Student: The target is a PCC domain-containing protein from Actinoplanes: MDIESDGSRIFVRVDRGEDVVATVRLAVERLDLSAAVVTSGVGMVQAAELGSAAGGGKRSFPGLLDLSSLSGSVLRRHGTQVARLQAVLNDARNRTVGGRLIAARCHGVVGVLLAAVDLSMDVSEPPR

The starting nanobody, numbered sequentially, is: EVQLVESGGGLVQAGGSLRLSCAASGFAFDDLYFTWYRQAPGKEREWVAAINSDGNTFYADSVKGRFTISRDNSKNTVYLQMNSLKPEDTAVYYCNVYENLRSGETASYWGQGTQVTVSS

Co-folded model of the target and the binder:
């Protein structure tokens, strides 16, 4: 991966073969951010895995998909990094799938834009 | 308390092999996504390989064909078999795990790392 940052605006370039979610999380760790918001993600991915918003299942998409939107948060709660990212992806026939992005392998390059967030918010309550 | 323990690092000659292990304990869910990273001296930490809960594997181009990631779900342990080692593989190797939470969030945990040194 490559990272360009001016302190609050962060561009992450995900390289071929890297996992998109893992790379975003590593970028946040490397910059020692307590909180970041993912505002966009664009590029070609393969082997995408999406979680269901309505249940605990996941769906796997082994082929190439065009990632057109990526949004969500990466936060630190009690020393633990937690993330929730939502994606919109399109296939070669412009059929759209969306959901919680669990994993996606970068096919060529994926660009991800993040904003650092000031931790004046109370994040003391862990999710259940 | 969650814990990741890496082992299997050491000194090896170029062309040799090592097997790294990462044992995970204290996790509430079995849906774990394991990832190996490495950090060479003076370099950024880089992604190496990953294995999801279904056993699907992913590799960085620099290690594809030489490294194999695998998992033993009965032991909550992931392995990195490193063959045809090169001096460029010299790094501290870190295990990372994602735990899928009931909320739909994922939590990330890191091991302390294990040193791999490949001499020419």
């Amino acid at each position: 991966m490559d990272i360009e940052s001016d302190g609050s605006r962060i561009f992450v370039r995900v390289d071929r073969g890297e996992d998109v979610v893992a790379t975003v999380r590593l970028a946040v760790e490397r910059l020692d951010l307590s909180a970041a918001v993912v505002t966009s993600g664009v590029g070609m991915v393969q082997a995408a895995e999406l979680g269901s918003a309505a249940g605990g299942g996941k769906r796997s998409f082994p082929g190439l998909l065009d990632l057109s939107s990526l949004s969500g948060s990466v936060l630190r709660r009690h020393g633990t990094q937690v993330a929730r990212l939502q994606a919109v992806l399109n296939d070669a026939r412009n059929r759209t799938v969306g959901g919680r992005l669990i994993a996606a392998r970068c096919h060529g390059v994926v660009g991800v834009l993040l904003a650092a967030v000031d931790l004046s918010m109370d994040v003391s309550e862990p999710p259940r | 308390e969650v814990q990741l323990v890496e082992s299997g690092g050491g000194l090896v000659q170029a062309g040799g092999s090592l097997r790294l292990s990462c044992a995970a304990s204290g996790f509430a869910f079995d849906d774990l996504y394991f990832t190996w990273y490495r950090q060479a001296p003076g370099k950024e930490r880089e992604w190496v390989a990953a294995i999801n809960s279904d056993g699907n594997t992913f590799y960085a181009d620099s290690v594809k064909g030489r490294f194999t990631i695998s998992r033993d779900n009965s032991k909550n342990t992931v392995y990195l078999q490193m063959n045809s080692l090169k001096p460029e593989d010299t790094a501290v190797y870190y295990c990372n795990v994602y735990e899928n939470l009931r909320s739909g969030e994922t939590a990330s945990y890191w091991g302390q790392g294990t040193q791999v040194t490949v001499s020419s």

Tutor: Every structure and binding effect here is a computed prediction, not a measurement.

Student: Suppose T106K is introduced into the binder's CDR3. What happens to binding?

Tutor: It likely weakens sharply. T106 hydrogen-bonds to target R25 through both side chain and backbone, and pairs backbones with target A83. The mutant has no reliable placement, perhaps because lysine brings positive charge beside an arginine.

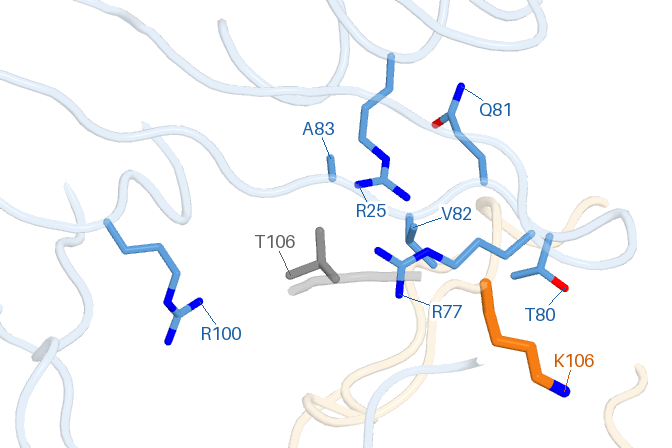
T106K overlaid on the earlier pose near target R25 and A83, with the old side chain gray, the new orange and target residues blue. Here and below, any dashes link polar atoms that lie close in one sampled model; the text goes by what most predictions agree on, which may be fewer bonds.

Student: Does Y98K, also in CDR3, weaken or strengthen the association?

Tutor: It is predicted to weaken it greatly. Y98 rests against A22 and R25 on a target helix and hydrogen-bonds to the A22 backbone. With lysine the binding mode becomes uncertain, possibly for want of a broad, flat group there.

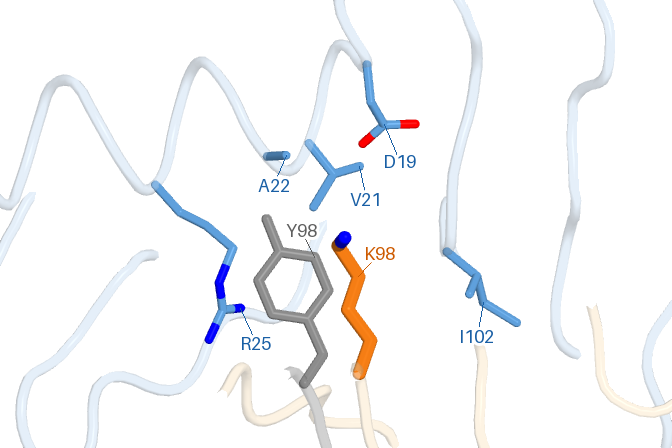
Y98K near target A22 and R25.

Student: If the binder carries G104L, does binding get stronger?

Tutor: No, it is expected to weaken. The backbone of this CDR3 glycine hydrogen-bonds to target R84 and R100. Leucine leaves the pose in doubt, and may restrict the loop shape those bonds need.

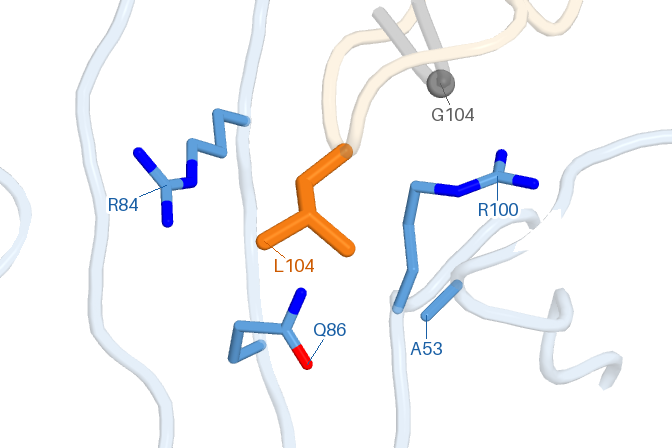
G104L near target R84 and R100.

Student: If T106Y is made, does binding suffer?

Tutor: Yes, predicted binding suffers, and no dependable pose emerges. Tyrosine keeps a hydroxyl, but on a large ring, probably too far out to replace threonine's bond to target R25.

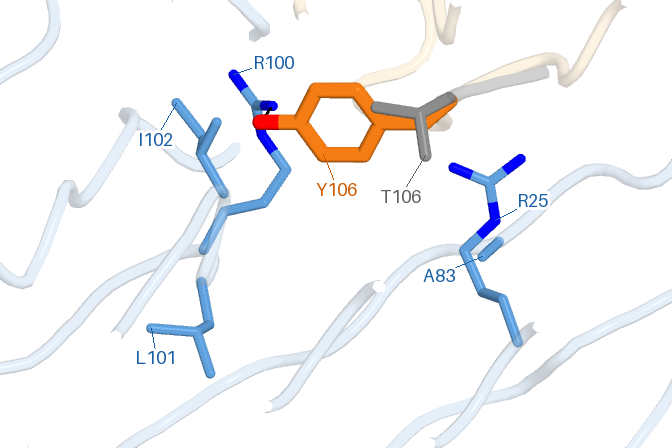
T106Y near target R25 and A83.

Student: Suppose we introduce Y98F. What happens?

Tutor: Probably little change. Phenylalanine gives up the hydrogen bond to target A22, but still lies against A22 and R25 and adds V21. Elsewhere, binder E44 stops packing against target R30. The tyrosine hydroxyl seems dispensable, and the starting sequence remains the best design so far.

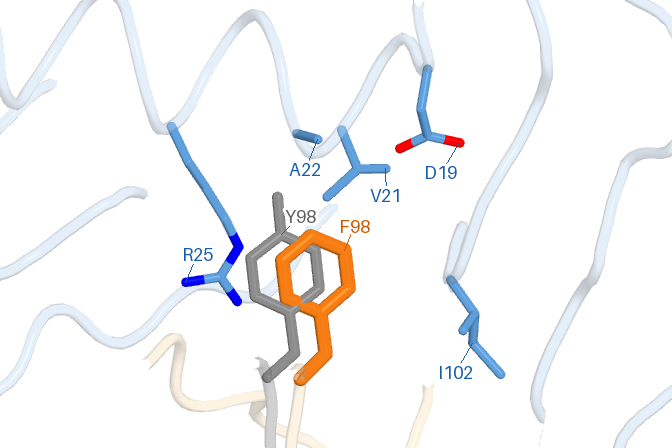
Y98F near target V21, A22 and R25.

Student: Does T106V weaken or strengthen the association?

Tutor: It weakens it in the prediction, leaving the placement unsettled. Valine has nearly threonine's shape but no hydroxyl, which suggests the side-chain bond to target R25 matters in this design.

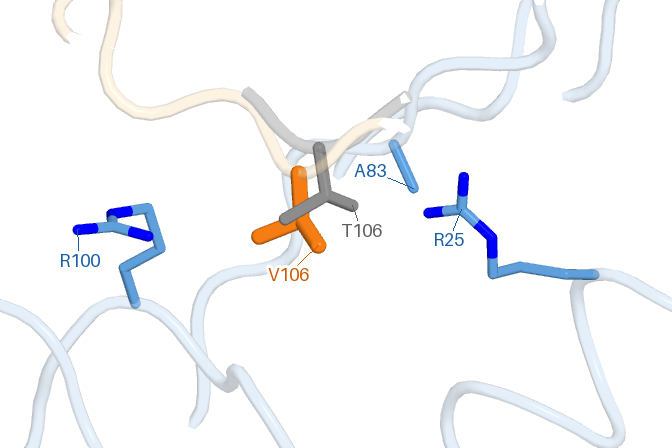
T106V near target R25 and A83.

Student: If the binder carries N52L in CDR2, does binding get stronger?

Tutor: No, it is expected to stay about the same. Leucine loses asparagine's hydrogen bond to target E49, but still touches it and reaches target A103. Binder Y33 gains contact with target I102, while Y98 loses its bond to target A22. These changes may cancel, and the mutation is not kept.

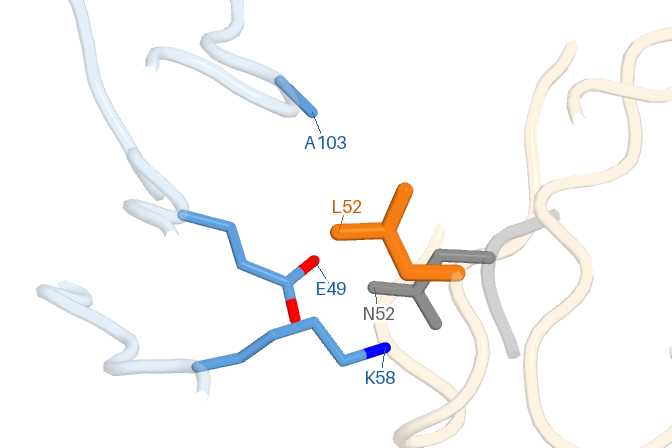
N52L near target E49 and A103.

Student: If F58T and G104A are made together, does binding suffer?

Tutor: Yes, heavily, by prediction. F58 in CDR2 lies against target A47 and R105, while G104 makes its backbone bonds to the target arginines. The mutant has no convincing pose. Losing the ring or stiffening the loop could each be responsible.

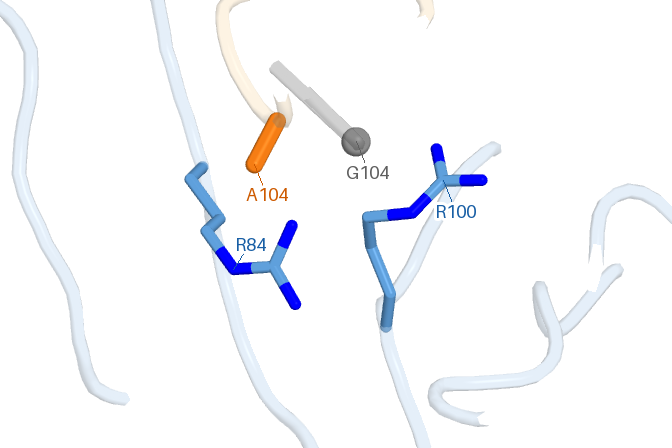
G104A overlaid on the earlier pose near target R84 and R100.

Student: Suppose Y98R is introduced. What happens?

Tutor: Binding likely improves greatly. In place of tyrosine's contacts with target A22 and R25, arginine forms a salt bridge with D19, packs against V21 and hydrogen-bonds to the I102 backbone. Since lysine fares badly, charge alone seems insufficient; arginine's flat tip can donate hydrogen bonds in several directions. This becomes the best design so far, and the next mutants build on it.

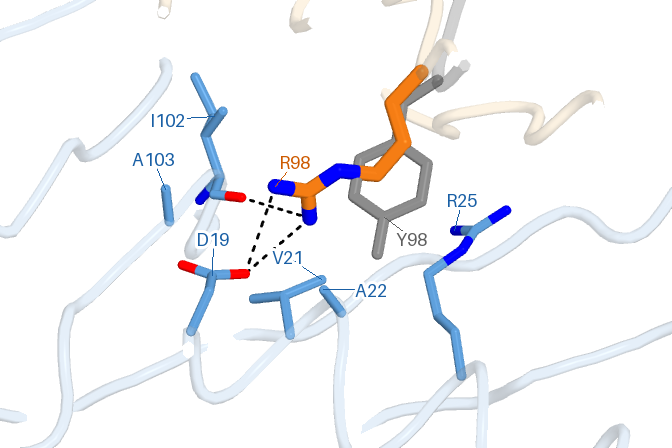
Y98R near target D19, V21 and I102.

Student: Does D54N in CDR2 weaken or strengthen the association?

Tutor: It is predicted to weaken it. Here D54 only grazes target K58 and S60, and asparagine merely brushes those and E49. Binder R45 gains a backbone bond to target R30. These contacts don't explain the decline.

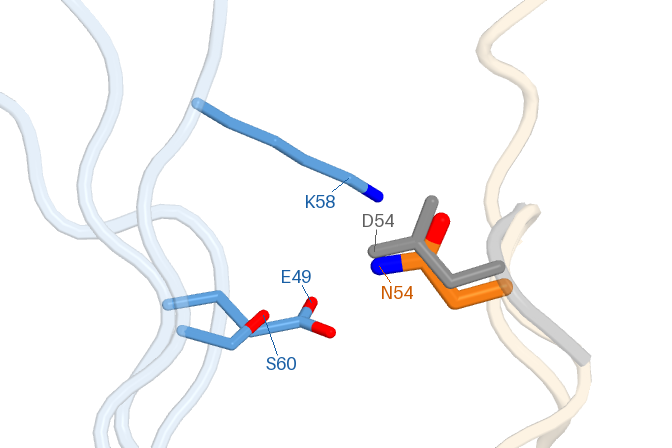
D54N near target E49, K58 and S60.

Student: If the binder carries S53G and N100D, does binding get stronger?

Tutor: No, it probably weakens. In CDR3, N100 hardly meets target R100 and I102, whereas aspartate forms a salt bridge with that arginine, and binder T106 gains a hydrogen bond to it. But glycine in CDR2 loses serine's bond to target K58. That loss may outweigh the gains, though the mutations aren't separated.

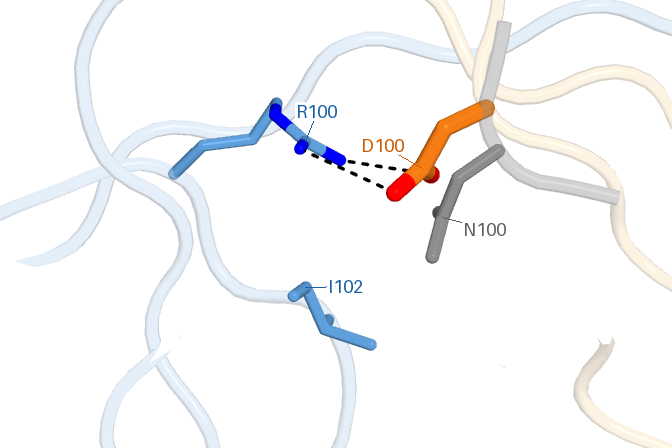
N100D near target R100 and I102.

Student: If S103E is made in CDR3, does binding suffer?

Tutor: Yes, the prediction is weaker binding. Glutamate keeps serine's backbone bond to target R84 but forms no salt bridge with it. Binder R45 and R98 gain contacts with target R30 and R25 respectively, so the cause is unclear.

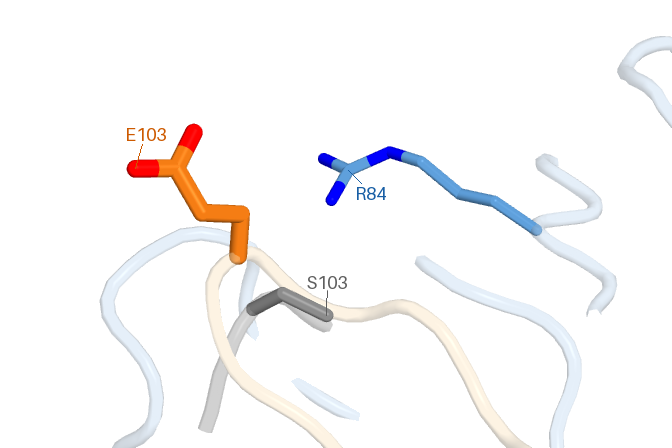
S103E near target R84.

Student: Suppose Y33Q is introduced into CDR1. What happens?

Tutor: Binding would probably weaken. Tyrosine sits against target A103, while glutamine only skims E49, I102 and A103. A flexible polar side chain presumably covers this patch less well than a ring.

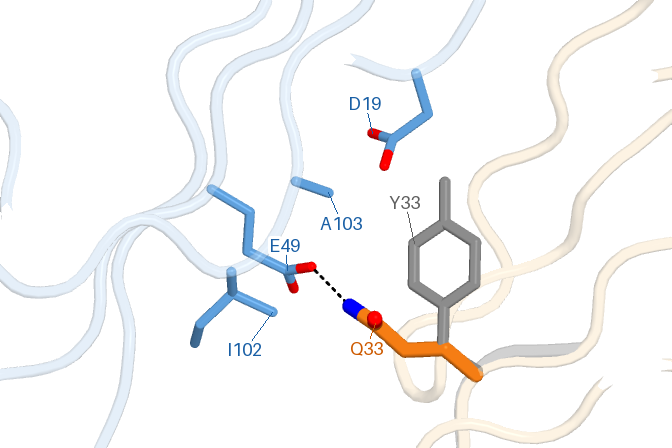
Y33Q near target E49, I102 and A103.

Student: With R98 present, does N52L weaken or strengthen the association?

Tutor: It strengthens it in the prediction. Leucine trades asparagine's contacts with target E49 for nonpolar packing against A103. In the framework, R45 gains contacts with target L26 and R30, and W47 with D19. Binder Y33 leaves target A103, and E44 loses its salt bridge to target R30. The same mutation is neutral beside Y98, so its value appears to depend on context. L52 joins R98 in the best design so far.

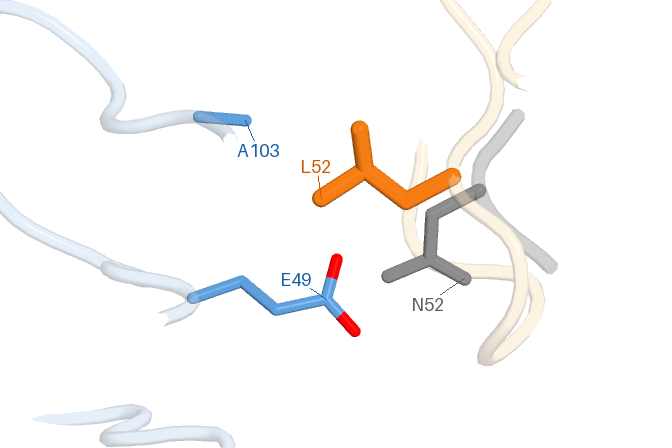
N52L near target E49 and A103.

Student: If that binder carries D54N and N100D, does binding get stronger?

Tutor: Yes, it is expected to. D54 now lies near the like-charged target E49; asparagine removes that pairing and keeps the hydrogen bond to target S60. Binder D100 replaces a hydrogen bond to target R100 with salt bridges to it and K58, while binder S53 loses its bond to K58. Moving the negative charge plausibly suits this surface, but neither mutation can take sole credit. Both are carried forward.

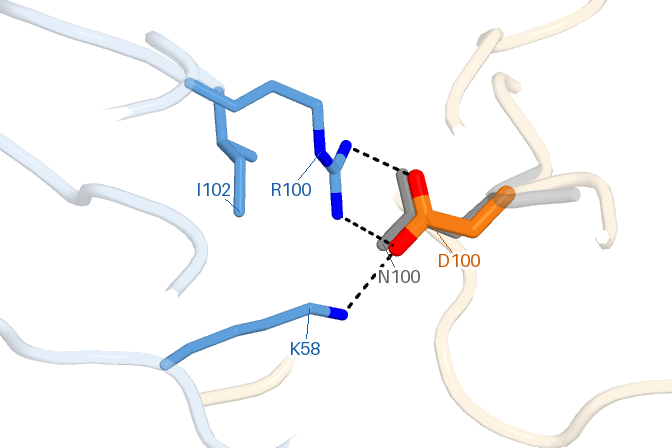
N100D near target K58 and R100.

Student: If N54Q is then made, does binding suffer?

Tutor: Yes, it likely does. Glutamine loses the hydrogen bond to target S60 and only lightly touches it, E49 and K58, although binder L52 regains contact with E49. The longer side chain probably misplaces the amide.

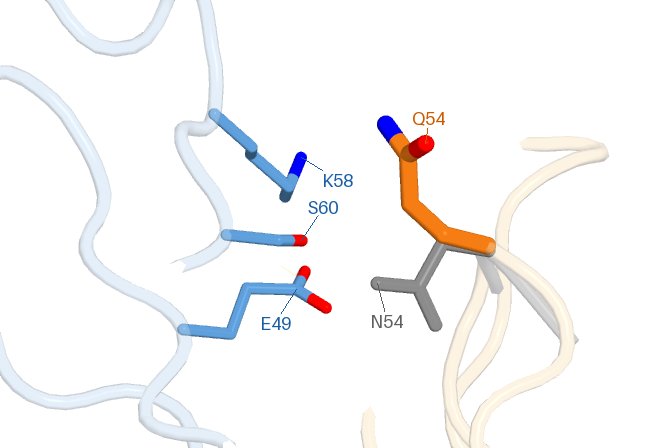
N54Q near target E49, K58 and S60.

Student: Suppose R98H and T106M are introduced together. What happens?

Tutor: Predicted binding falls steeply. Histidine still rests against target R25 but loses arginine's salt bridge to D19 and bond to I102. Methionine keeps threonine's backbone bonds to target R25 and A83 and adds packing against I102. Binder L52 and F58 gain packing, but binder K64 approaches the like-charged target R105. Losing arginine's bonds is a plausible cause, though neither mutation is isolated.

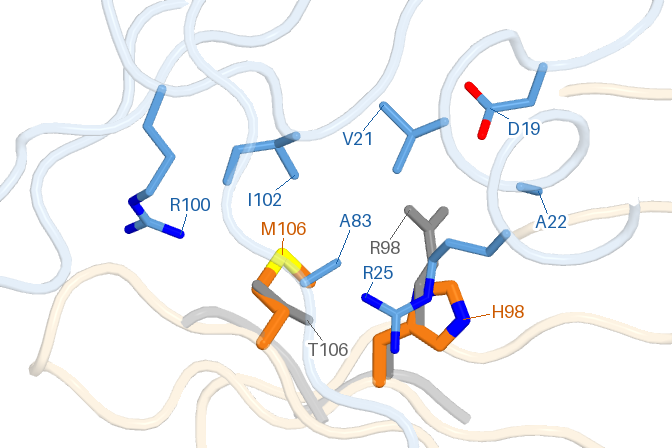
R98H and T106M near target D19, R25, A83 and I102.

Student: Which design is best overall?

Tutor: The one with N52L, D54N, Y98R and N100D, which has a confidently modelled interface and far better predicted binding than the start: EVQLVESGGGLVQAGGSLRLSCAASGFAFDDLYFTWYRQAPGKEREWVAAILSNGNTFYADSVKGRFTISRDNSKNTVYLQMNSLKPEDTAVYYCNVREDLRSGETASYWGQGTQVTVSS

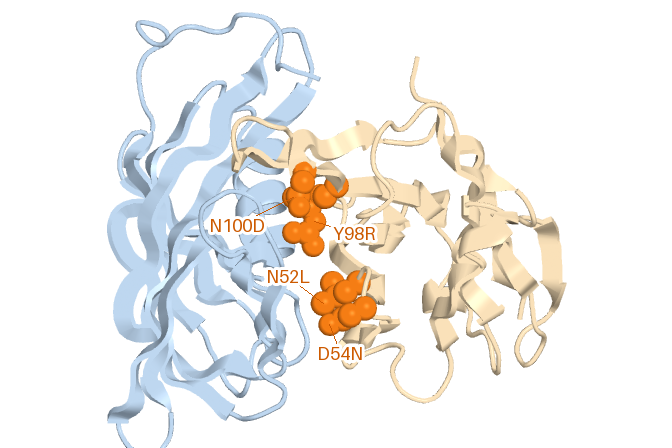
The final complex, with the target pale blue, the binder pale orange and the changed side chains as orange spheres.

Student: What does this target want from a binder?

Tutor: The predictions favor arginine at binder position 98, linking target D19 to the I102 backbone. They favor keeping T106 and S108, which pair backbones with target A83 and Q81, along with a flexible G104. Acidic side chains meet the target's positive ones: binder D100 with K58 and R100, D31 with K58, and E105 with R77.

In CDR2, the favored combination has nonpolar L52 against target A103 and, alongside binder D100, a short neutral N54 bonding to target S60. The binder's Y33, Y37, W47 and F58 supply aromatic packing, though only Y33 is changed on its own.

The predictions argue against lysine at binder position 98, lysine, tyrosine or valine at 106, leucine at 104, glutamate at 103, and glutamine at 33 or 54. An opposite charge nearby is no guarantee of improvement, and a mutation's worth can change with the rest of the binder.